# A nanobody against a Methanobacterium DUF4332 protein

The target, a DUF4332 domain-containing protein from an unclassified Methanobacterium, possibly a single domain of it: MSRNKKEPIDKLNNIGIKNTLHLFNRVKTPDDRNEVASETGLSNDEIMRLTKFCDLSRVKWMGPIFARLFLESKADTVEKLSESNPEILYEKLVEINNSKGYTKAKFVENDVRLCVNIAKMVPNVIKY

The starting nanobody: QVQLVESGGGVVQTGDSLMLSCTVSGHISSDSIMGWFRQTPRKQREFVAAINYSGDKTIYGNSVKGRFTVSRDNAKNMVYLRMNSLKPEDTAVYFCAVKDYSYDDDDNFDPSDYWGQGTQVTVSS

Predicted structure:
Amino acid sequence: MSRNKKEPIDKLNNIGIKNTLHLFNRVKTPDDRNEVASETGLSNDEIMRLTKFCDLSRVKWMGPIFARLFLESKADTVEKLSESNPEILYEKLVEINNSKGYTKAKFVENDVRLCVNIAKMVPNVIKY
Amino acid sequence: QVQLVESGGGVVQTGDSLMLSCTVSGHISSDSIMGWFRQTPRKQREFVAAINYSGDKTIYGNSVKGRFTVSRDNAKNMVYLRMNSLKPEDTAVYFCAVKDYSYDDDDNFDPSDYWGQGTQVTVSS
Repeated sequence: MSRNKKEPIDKLNNIGIKNTLHLFNRVKTPDDRNEVASETGLSNDEIMRLTKFCDLSRVKWMGPIFARLFLESKADTVEKLSESNPEILYEKLVEINNSKGYTKAKFVENDVRLCVNIAKMVPNVIKY
Repeated sequence: QVQLVESGGGVVQTGDSLMLSCTVSGHISSDSIMGWFRQTPRKQREFVAAINYSGDKTIYGNSVKGRFTVSRDNAKNMVYLRMNSLKPEDTAVYFCAVKDYSYDDDDNFDPSDYWGQGTQVTVSS
């Protein structure tokens, strides 16, 4: 997915969703997400991807690049991230980053382990 | 509104121990996570430690694991960082932070992120 596509941002702004917190508060349940989709005209897939990004962004003491990397992996929700094996996830994230070039910054397995452990502390409030 | 004030920093020698304190004023919820970070001369902020509200889950950065211990006293609204076997590489400004996953009056989830002003720790060789 292209980062920060102008069209989705404009559609969200039109209904008063101007930041990640506004979005998070509007996408907590399937009914919430259906309402946002109806109001914006965004597809269910677009809303789901935004929902997962908001969810993962709550593991915030990791940088935003990790939320994007996790979104491209099987660990694409806070709950799944918290249940992940850090060694296996690290190897997958290295593969993803080598393929797509999301960051030049070096990261190590312990960075991913930190993210997994922080995710265990984050409340699971999104209902998928 | 939450305010965090760190104390206990200073100049110490390699091998010494030091305990930092973070006083929390204002309300934080039982879903809060408290953390310690440090900023070195390279200006990159590094994660040091975190602890959940009940204190039964703790996390440490790789460079400090085995040497540092995070703890909290909810009755006093205090969070601590005990630093043992200090090295020159531990020289930094240390920051206390809280991420609070509380709900607001509208039953909305509002993750707030608060930071202290920092306290300097200098470890001489």

The site combined helices and loops. Target Trp61 lay against the nanobody's CDR1, CDR3 and framework, target Met121 met CDR1 and CDR2, and CDR3 reached across to target Leu21, Asn25, Arg58 and Lys60. Numbering is sequential along each chain, following no antibody scheme.

All structures and outcomes were computed, and none was measured. Each step mutated the template, meaning the best design so far.

## Step 1

The nanobody received valine in place of Asn52, tyrosine in place of Asn108 and leucine in place of Asp110. The old residues touched target Met121, Asn25 and Leu21, respectively. The variant scored far below the template. It could not be placed reliably, so contacts offered no explanation.

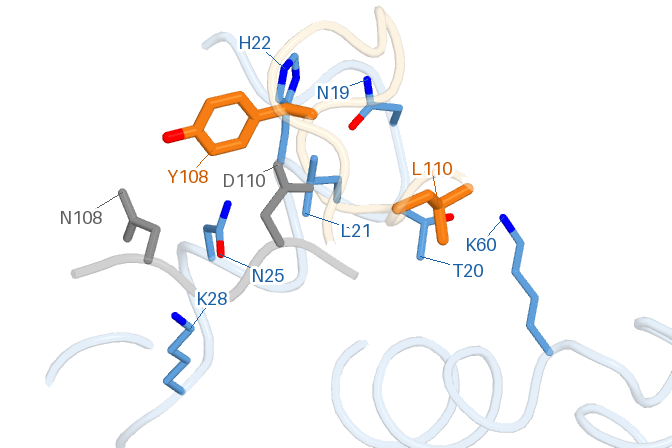
Tyrosine for Asn108 and leucine for Asp110 near target Asn25 and Leu21, overlaid on the template's pose, with old side chains gray, new ones orange and target residues blue. Throughout, dashed lines are the polar contacts of just the one model drawn; the text goes by what most predictions agree on, which may be fewer bonds.

## Step 2

Threonine went in place of Lys57, lysine in place of Ile59 and tryptophan in place of Tyr101. Lys57 had grazed target Lys120 and Met121, while Ile59 rested on target Asn117, Ile118 and Met121. Tyr101 had hydrogen-bonded to the target's Arg58 backbone and lain against its Val122 and Pro123. The design came out far behind in the prediction, with no dependable pose. Putting a charge against hydrophobic side chains may have contributed.

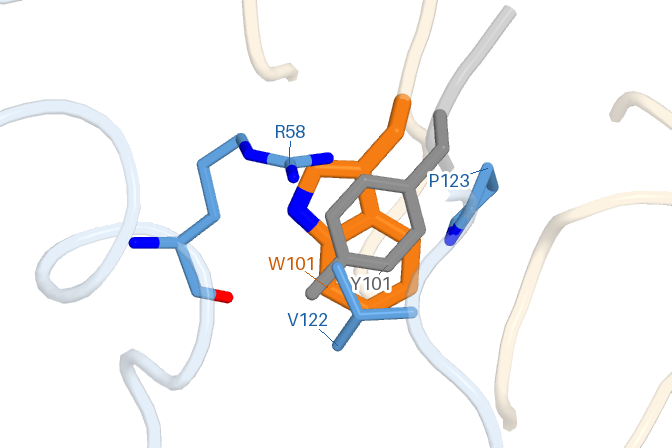
Tryptophan for Tyr101 near target Arg58, Val122 and Pro123, overlaid on the template's pose.

## Step 3

The sole mutation was isoleucine in place of Lys99, a CDR3 residue touching target Lys60 and Trp61. The variant was expected to be a stronger binder and became the template. Ile99 kept both contacts, and binder Ala50 and Trp115 also closed on target Trp61. The gain probably came from ending the repulsion between two lysines while preserving hydrocarbon packing.

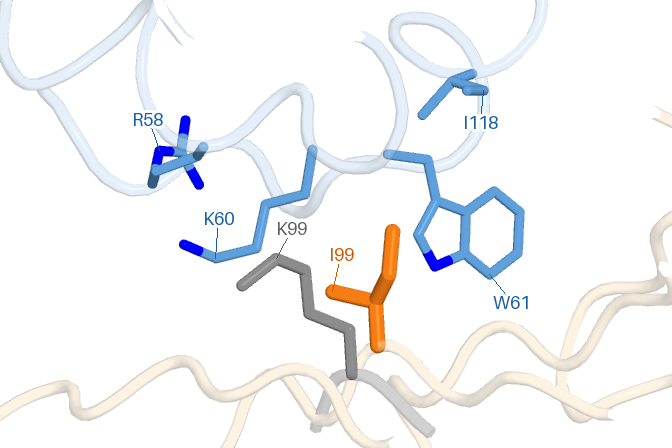
Isoleucine for Lys99 beside target Lys60 and Trp61.

## Step 4

Serine was tried in place of Asn108, which leaned on target Asn25. This design scored far below the template and had no trustworthy pose. The shorter side chain may have supported CDR3 less well, though no contacts could confirm this.

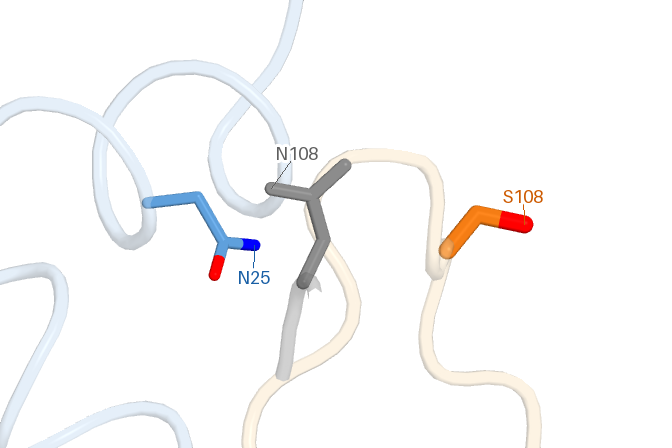
Serine for Asn108 near target Asn25, overlaid on the template's pose.

## Step 5

This step put tryptophan in place of Ile33, methionine in place of Ala50 and glutamate in place of Pro111. Ile33 had touched target Trp61 and Met121, Ala50 the same tryptophan, and Pro111, faintly, target Leu21 and Lys60. The prediction left the variant far behind.

Trp33 hydrogen-bonded to the target's Met121 backbone but left its Trp61, while Met50 touched both residues. Glu111 met target Arg58 and formed a salt bridge with target Lys60. However, binder Asp31, Asn52 and Lys57 lost contacts, suggesting that the added bulk displaced its neighbours.

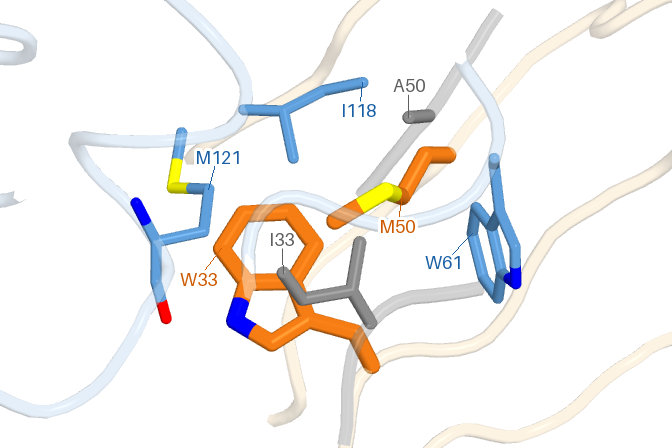
Tryptophan for Ile33 and methionine for Ala50 near target Trp61 and Met121.

## Step 6

CDR3 took leucine in place of Ile99, serine in place of Asp104 and glutamate in place of Asp107. Ile99 had contacted target Lys60 and Trp61, Asp104 had no steady partner, and Asp107 brushed target Lys28. The variant scored far below the template. Without a reliable pose, the cause remained unclear.

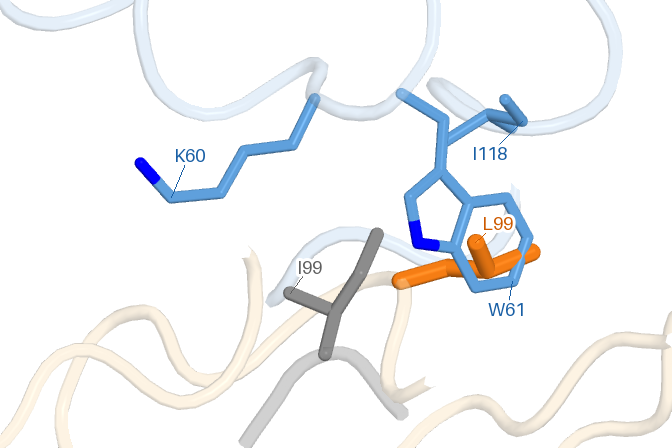
Leucine for Ile99 near target Lys60 and Trp61, overlaid on the template's pose.

## Step 7

Proline went in place of both Ile99 and Asn108, and tyrosine in place of Phe109. Ile99 had met target Lys60 and Trp61, and Asn108 target Asn25. Phe109 had lain on target Phe24 and Arg58, its backbone hydrogen-bonded to target Asn25. The design came out far behind in the prediction.

Pro99 kept its predecessor's partners, but the pose shifted, taking Pro108 to target Lys5 and Ile9, and Tyr109 to target Leu12, Leu50 and Phe53. Proline restricts the backbone and may have reshaped CDR3.

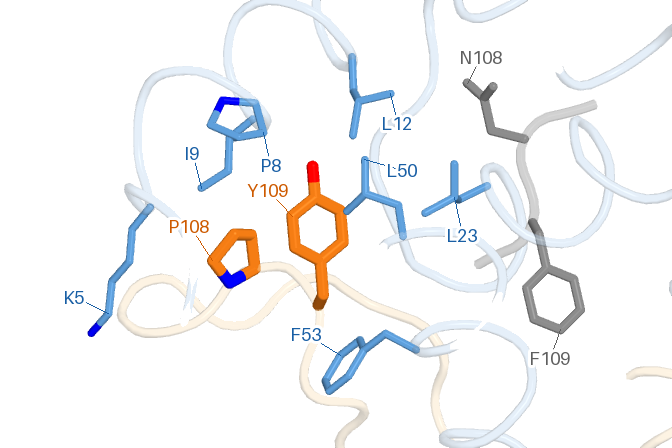
Tyrosine for Phe109 and proline for Asn108 near target Ile9, Leu12 and Phe53, with the template overlaid on the new pose.

## Step 8

Tryptophan was introduced in place of Asp110, which only skimmed target Leu21. A much weaker binder was expected. No credible pose emerged; perhaps CDR3, as it then stood, accommodated the large ring poorly.

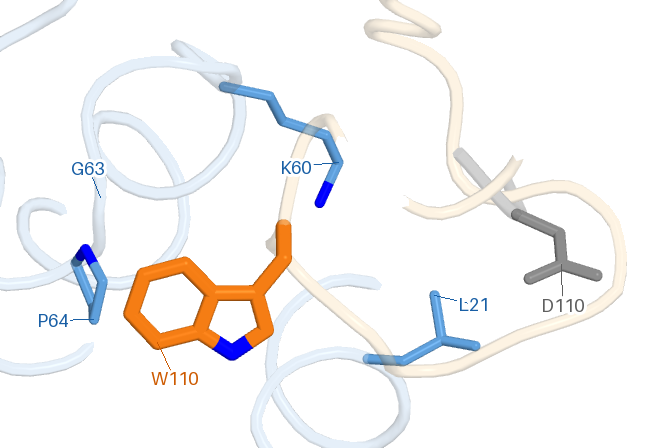
Tryptophan for Asp110 near target Leu21 and Lys60, overlaid on the template's pose.

## Step 9

The mutations were valine in place of Asp31, tyrosine in place of Ala97 and threonine in place of Tyr101. Asp31 had touched target Pro123, Ala97 target Trp61, and Tyr101 target Arg58, Val122 and Pro123. The variant scored below the template.

In a shifted pose, Val31 had no steady contact, Tyr97 met target Trp61 and Ile118, and Thr101 retained only target Val122. Either crowding at position 97 or the loss of Tyr101's hydrogen bond could have been responsible.

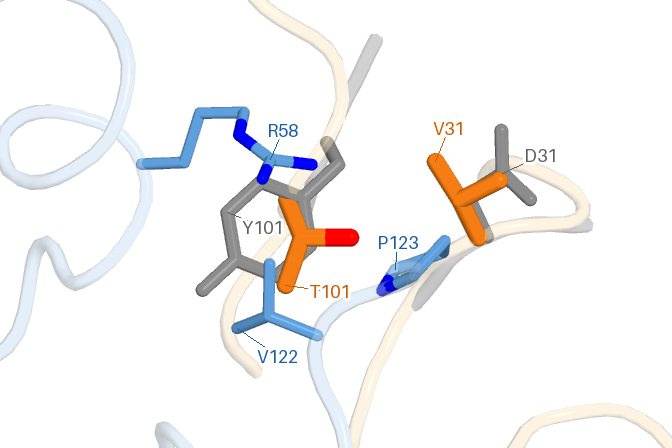
Threonine for Tyr101 and valine for Asp31 near target Arg58, Val122 and Pro123, with the template overlaid on the new pose.

## Step 10

Serine came in place of Gly35, leucine in place of Ile99 and asparagine in place of Tyr103. Gly35 had grazed target Trp61, Ile99 rested on target Lys60 and Trp61, and Tyr103 brushed target Lys28 and Val125. The design was expected to be a weaker binder.

Ser35 and Leu99 both touched target Trp61, but binder Ile33 and Ala50 lost it, and Asn103 found no steady partner. The fit around that ring had probably been disturbed.

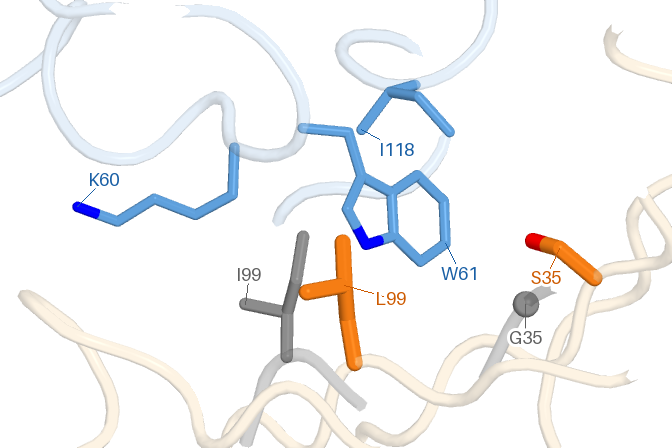
Leucine for Ile99 and serine for Gly35 near target Lys60 and Trp61.

## Step 11

This step put phenylalanine in place of Ile33, tyrosine in place of Phe109 and valine in place of Pro111. Ile33 had contacted target Trp61 and Met121, Phe109 target Phe24, Asn25 and Arg58, and Pro111, lightly, target Leu21 and Lys60. The variant came out ahead in the prediction and became the template.

Phe33 added contact with target Ile118. Tyr109 reached target Val125 and hydrogen-bonded to target Arg58, against which Val111 now packed. Fuller engagement of that arginine plausibly helped, although this step isolated no single mutation.

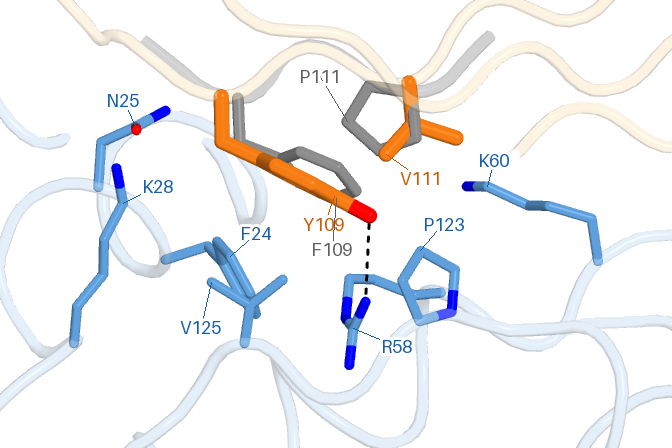
Tyrosine for Phe109 and valine for Pro111 near target Phe24, Arg58 and Val125.

## Step 12

Tryptophan again went in place of Asp110, which still only skimmed target Leu21. The variant scored about level with the template and was not kept. Trp110 packed against that leucine without evident gain. The contrast with step 8 suggested that the intervening mutations had made the ring tolerable.

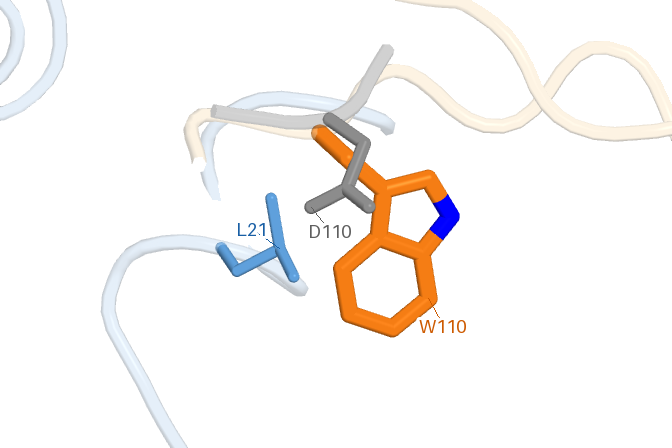
Tryptophan for Asp110 beside target Leu21.

## Step 13

Proline returned in place of Val111, which lay against target Arg58. The design fell far behind in the prediction. It adopted a different pose, with Pro111 merely brushing target Lys60. Earlier templates had tolerated proline, but this one apparently depended on valine's packing or its freer backbone.

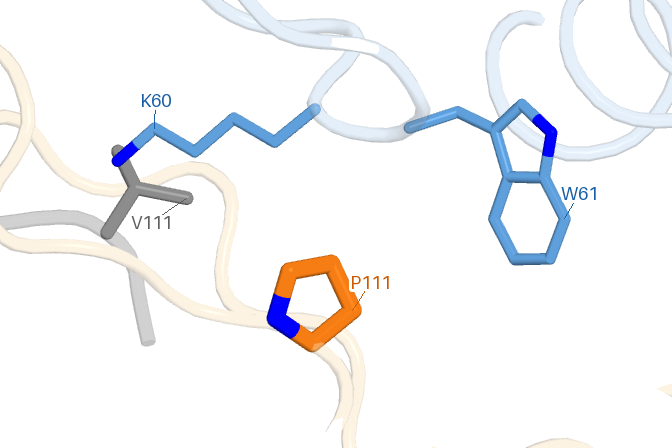
Proline for Val111 near target Lys60 and Trp61, with the template overlaid on the new pose.

## Step 14

The nanobody took isoleucine in place of Phe33, valine in place of Ala97 and tryptophan in place of Asp110. Phe33 had touched target Trp61, Ile118 and Met121, Ala97 target Trp61, and Asp110, marginally, target Leu21. The variant scored above the template and replaced it.

Ile33 held target Trp61 and Met121, Val97 and binder Ala50 met that tryptophan too, and Trp110 lay on target Leu21. Since Trp110 alone had been neutral, a closer fit around target Trp61 seemed the likelier explanation.

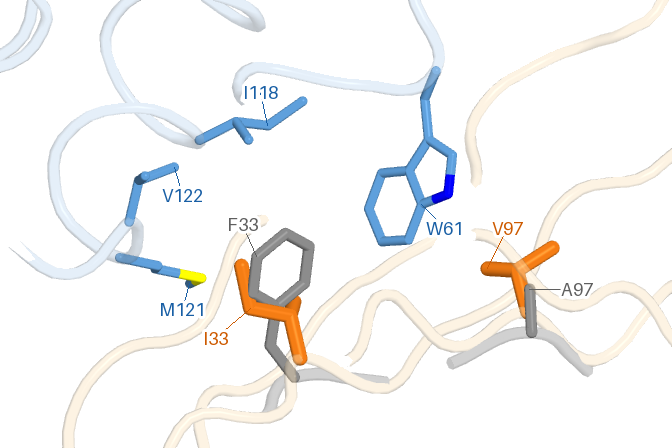
Isoleucine for Phe33 and valine for Ala97 near target Trp61, Ile118 and Met121.

## Step 15

Valine was tried in place of Tyr101, which hydrogen-bonded to the target's Arg58 backbone and covered its Val122 and Pro123. The variant was expected to be a much weaker binder. Val101 scarcely reached target Pro123, and binder Val111 lost target Arg58, while binder Asp113 lost its hydrogen bond to target Trp61. Tyrosine's reach and hydroxyl probably anchored the loop.

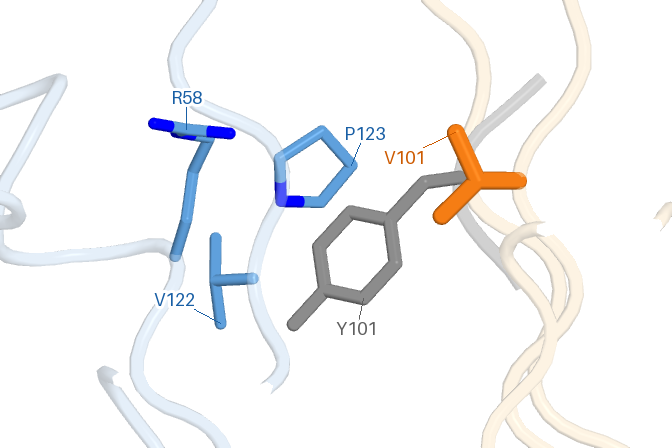
Valine for Tyr101 near target Arg58, Val122 and Pro123.

## What the predictions favored

The best design came from step 14 and scored far above the start, carrying the new residues Val97, Ile99, Tyr109, Trp110 and Val111 in a confidently modelled interface: QVQLVESGGGVVQTGDSLMLSCTVSGHISSDSIMGWFRQTPRKQREFVAAINYSGDKTIYGNSVKGRFTVSRDNAKNMVYLRMNSLKPEDTAVYFCVVIDYSYDDDDNYWVSDYWGQGTQVTVSS

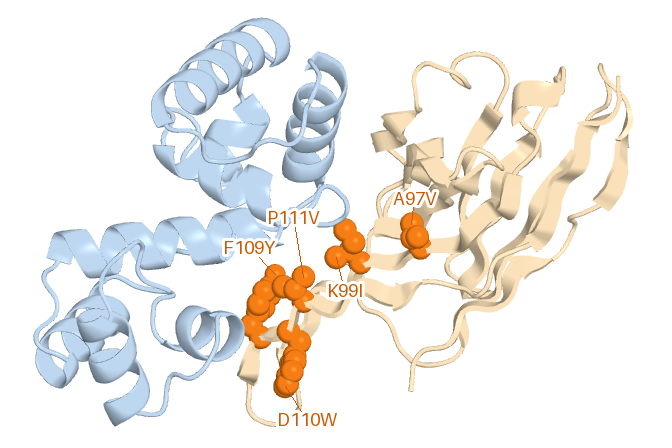
The final complex, with the target pale blue, the binder pale orange and side chains that differ from the start as orange spheres.

The predictions favored enclosing target Trp61 with modest aliphatic side chains at binder positions 33, 50, 97 and 99, supported by framework Phe37 and Phe47 and a hydrogen bond from Asp113. Binder Ile59 covered target Ile118 and Met121. Along CDR3, the preferred set was Tyr101, Tyr109 and Val111 around target Arg58, with Asn108 beside target Asn25. Tryptophan at binder position 110 was acceptable only in the later templates.

The predictions disfavored lysine next to target Lys60, shorter side chains at binder positions 101 and 108, and a return to proline at 111. Less certainly, because those mutations came in groups, they disfavored new prolines in CDR3 and heavy crowding around target Trp61.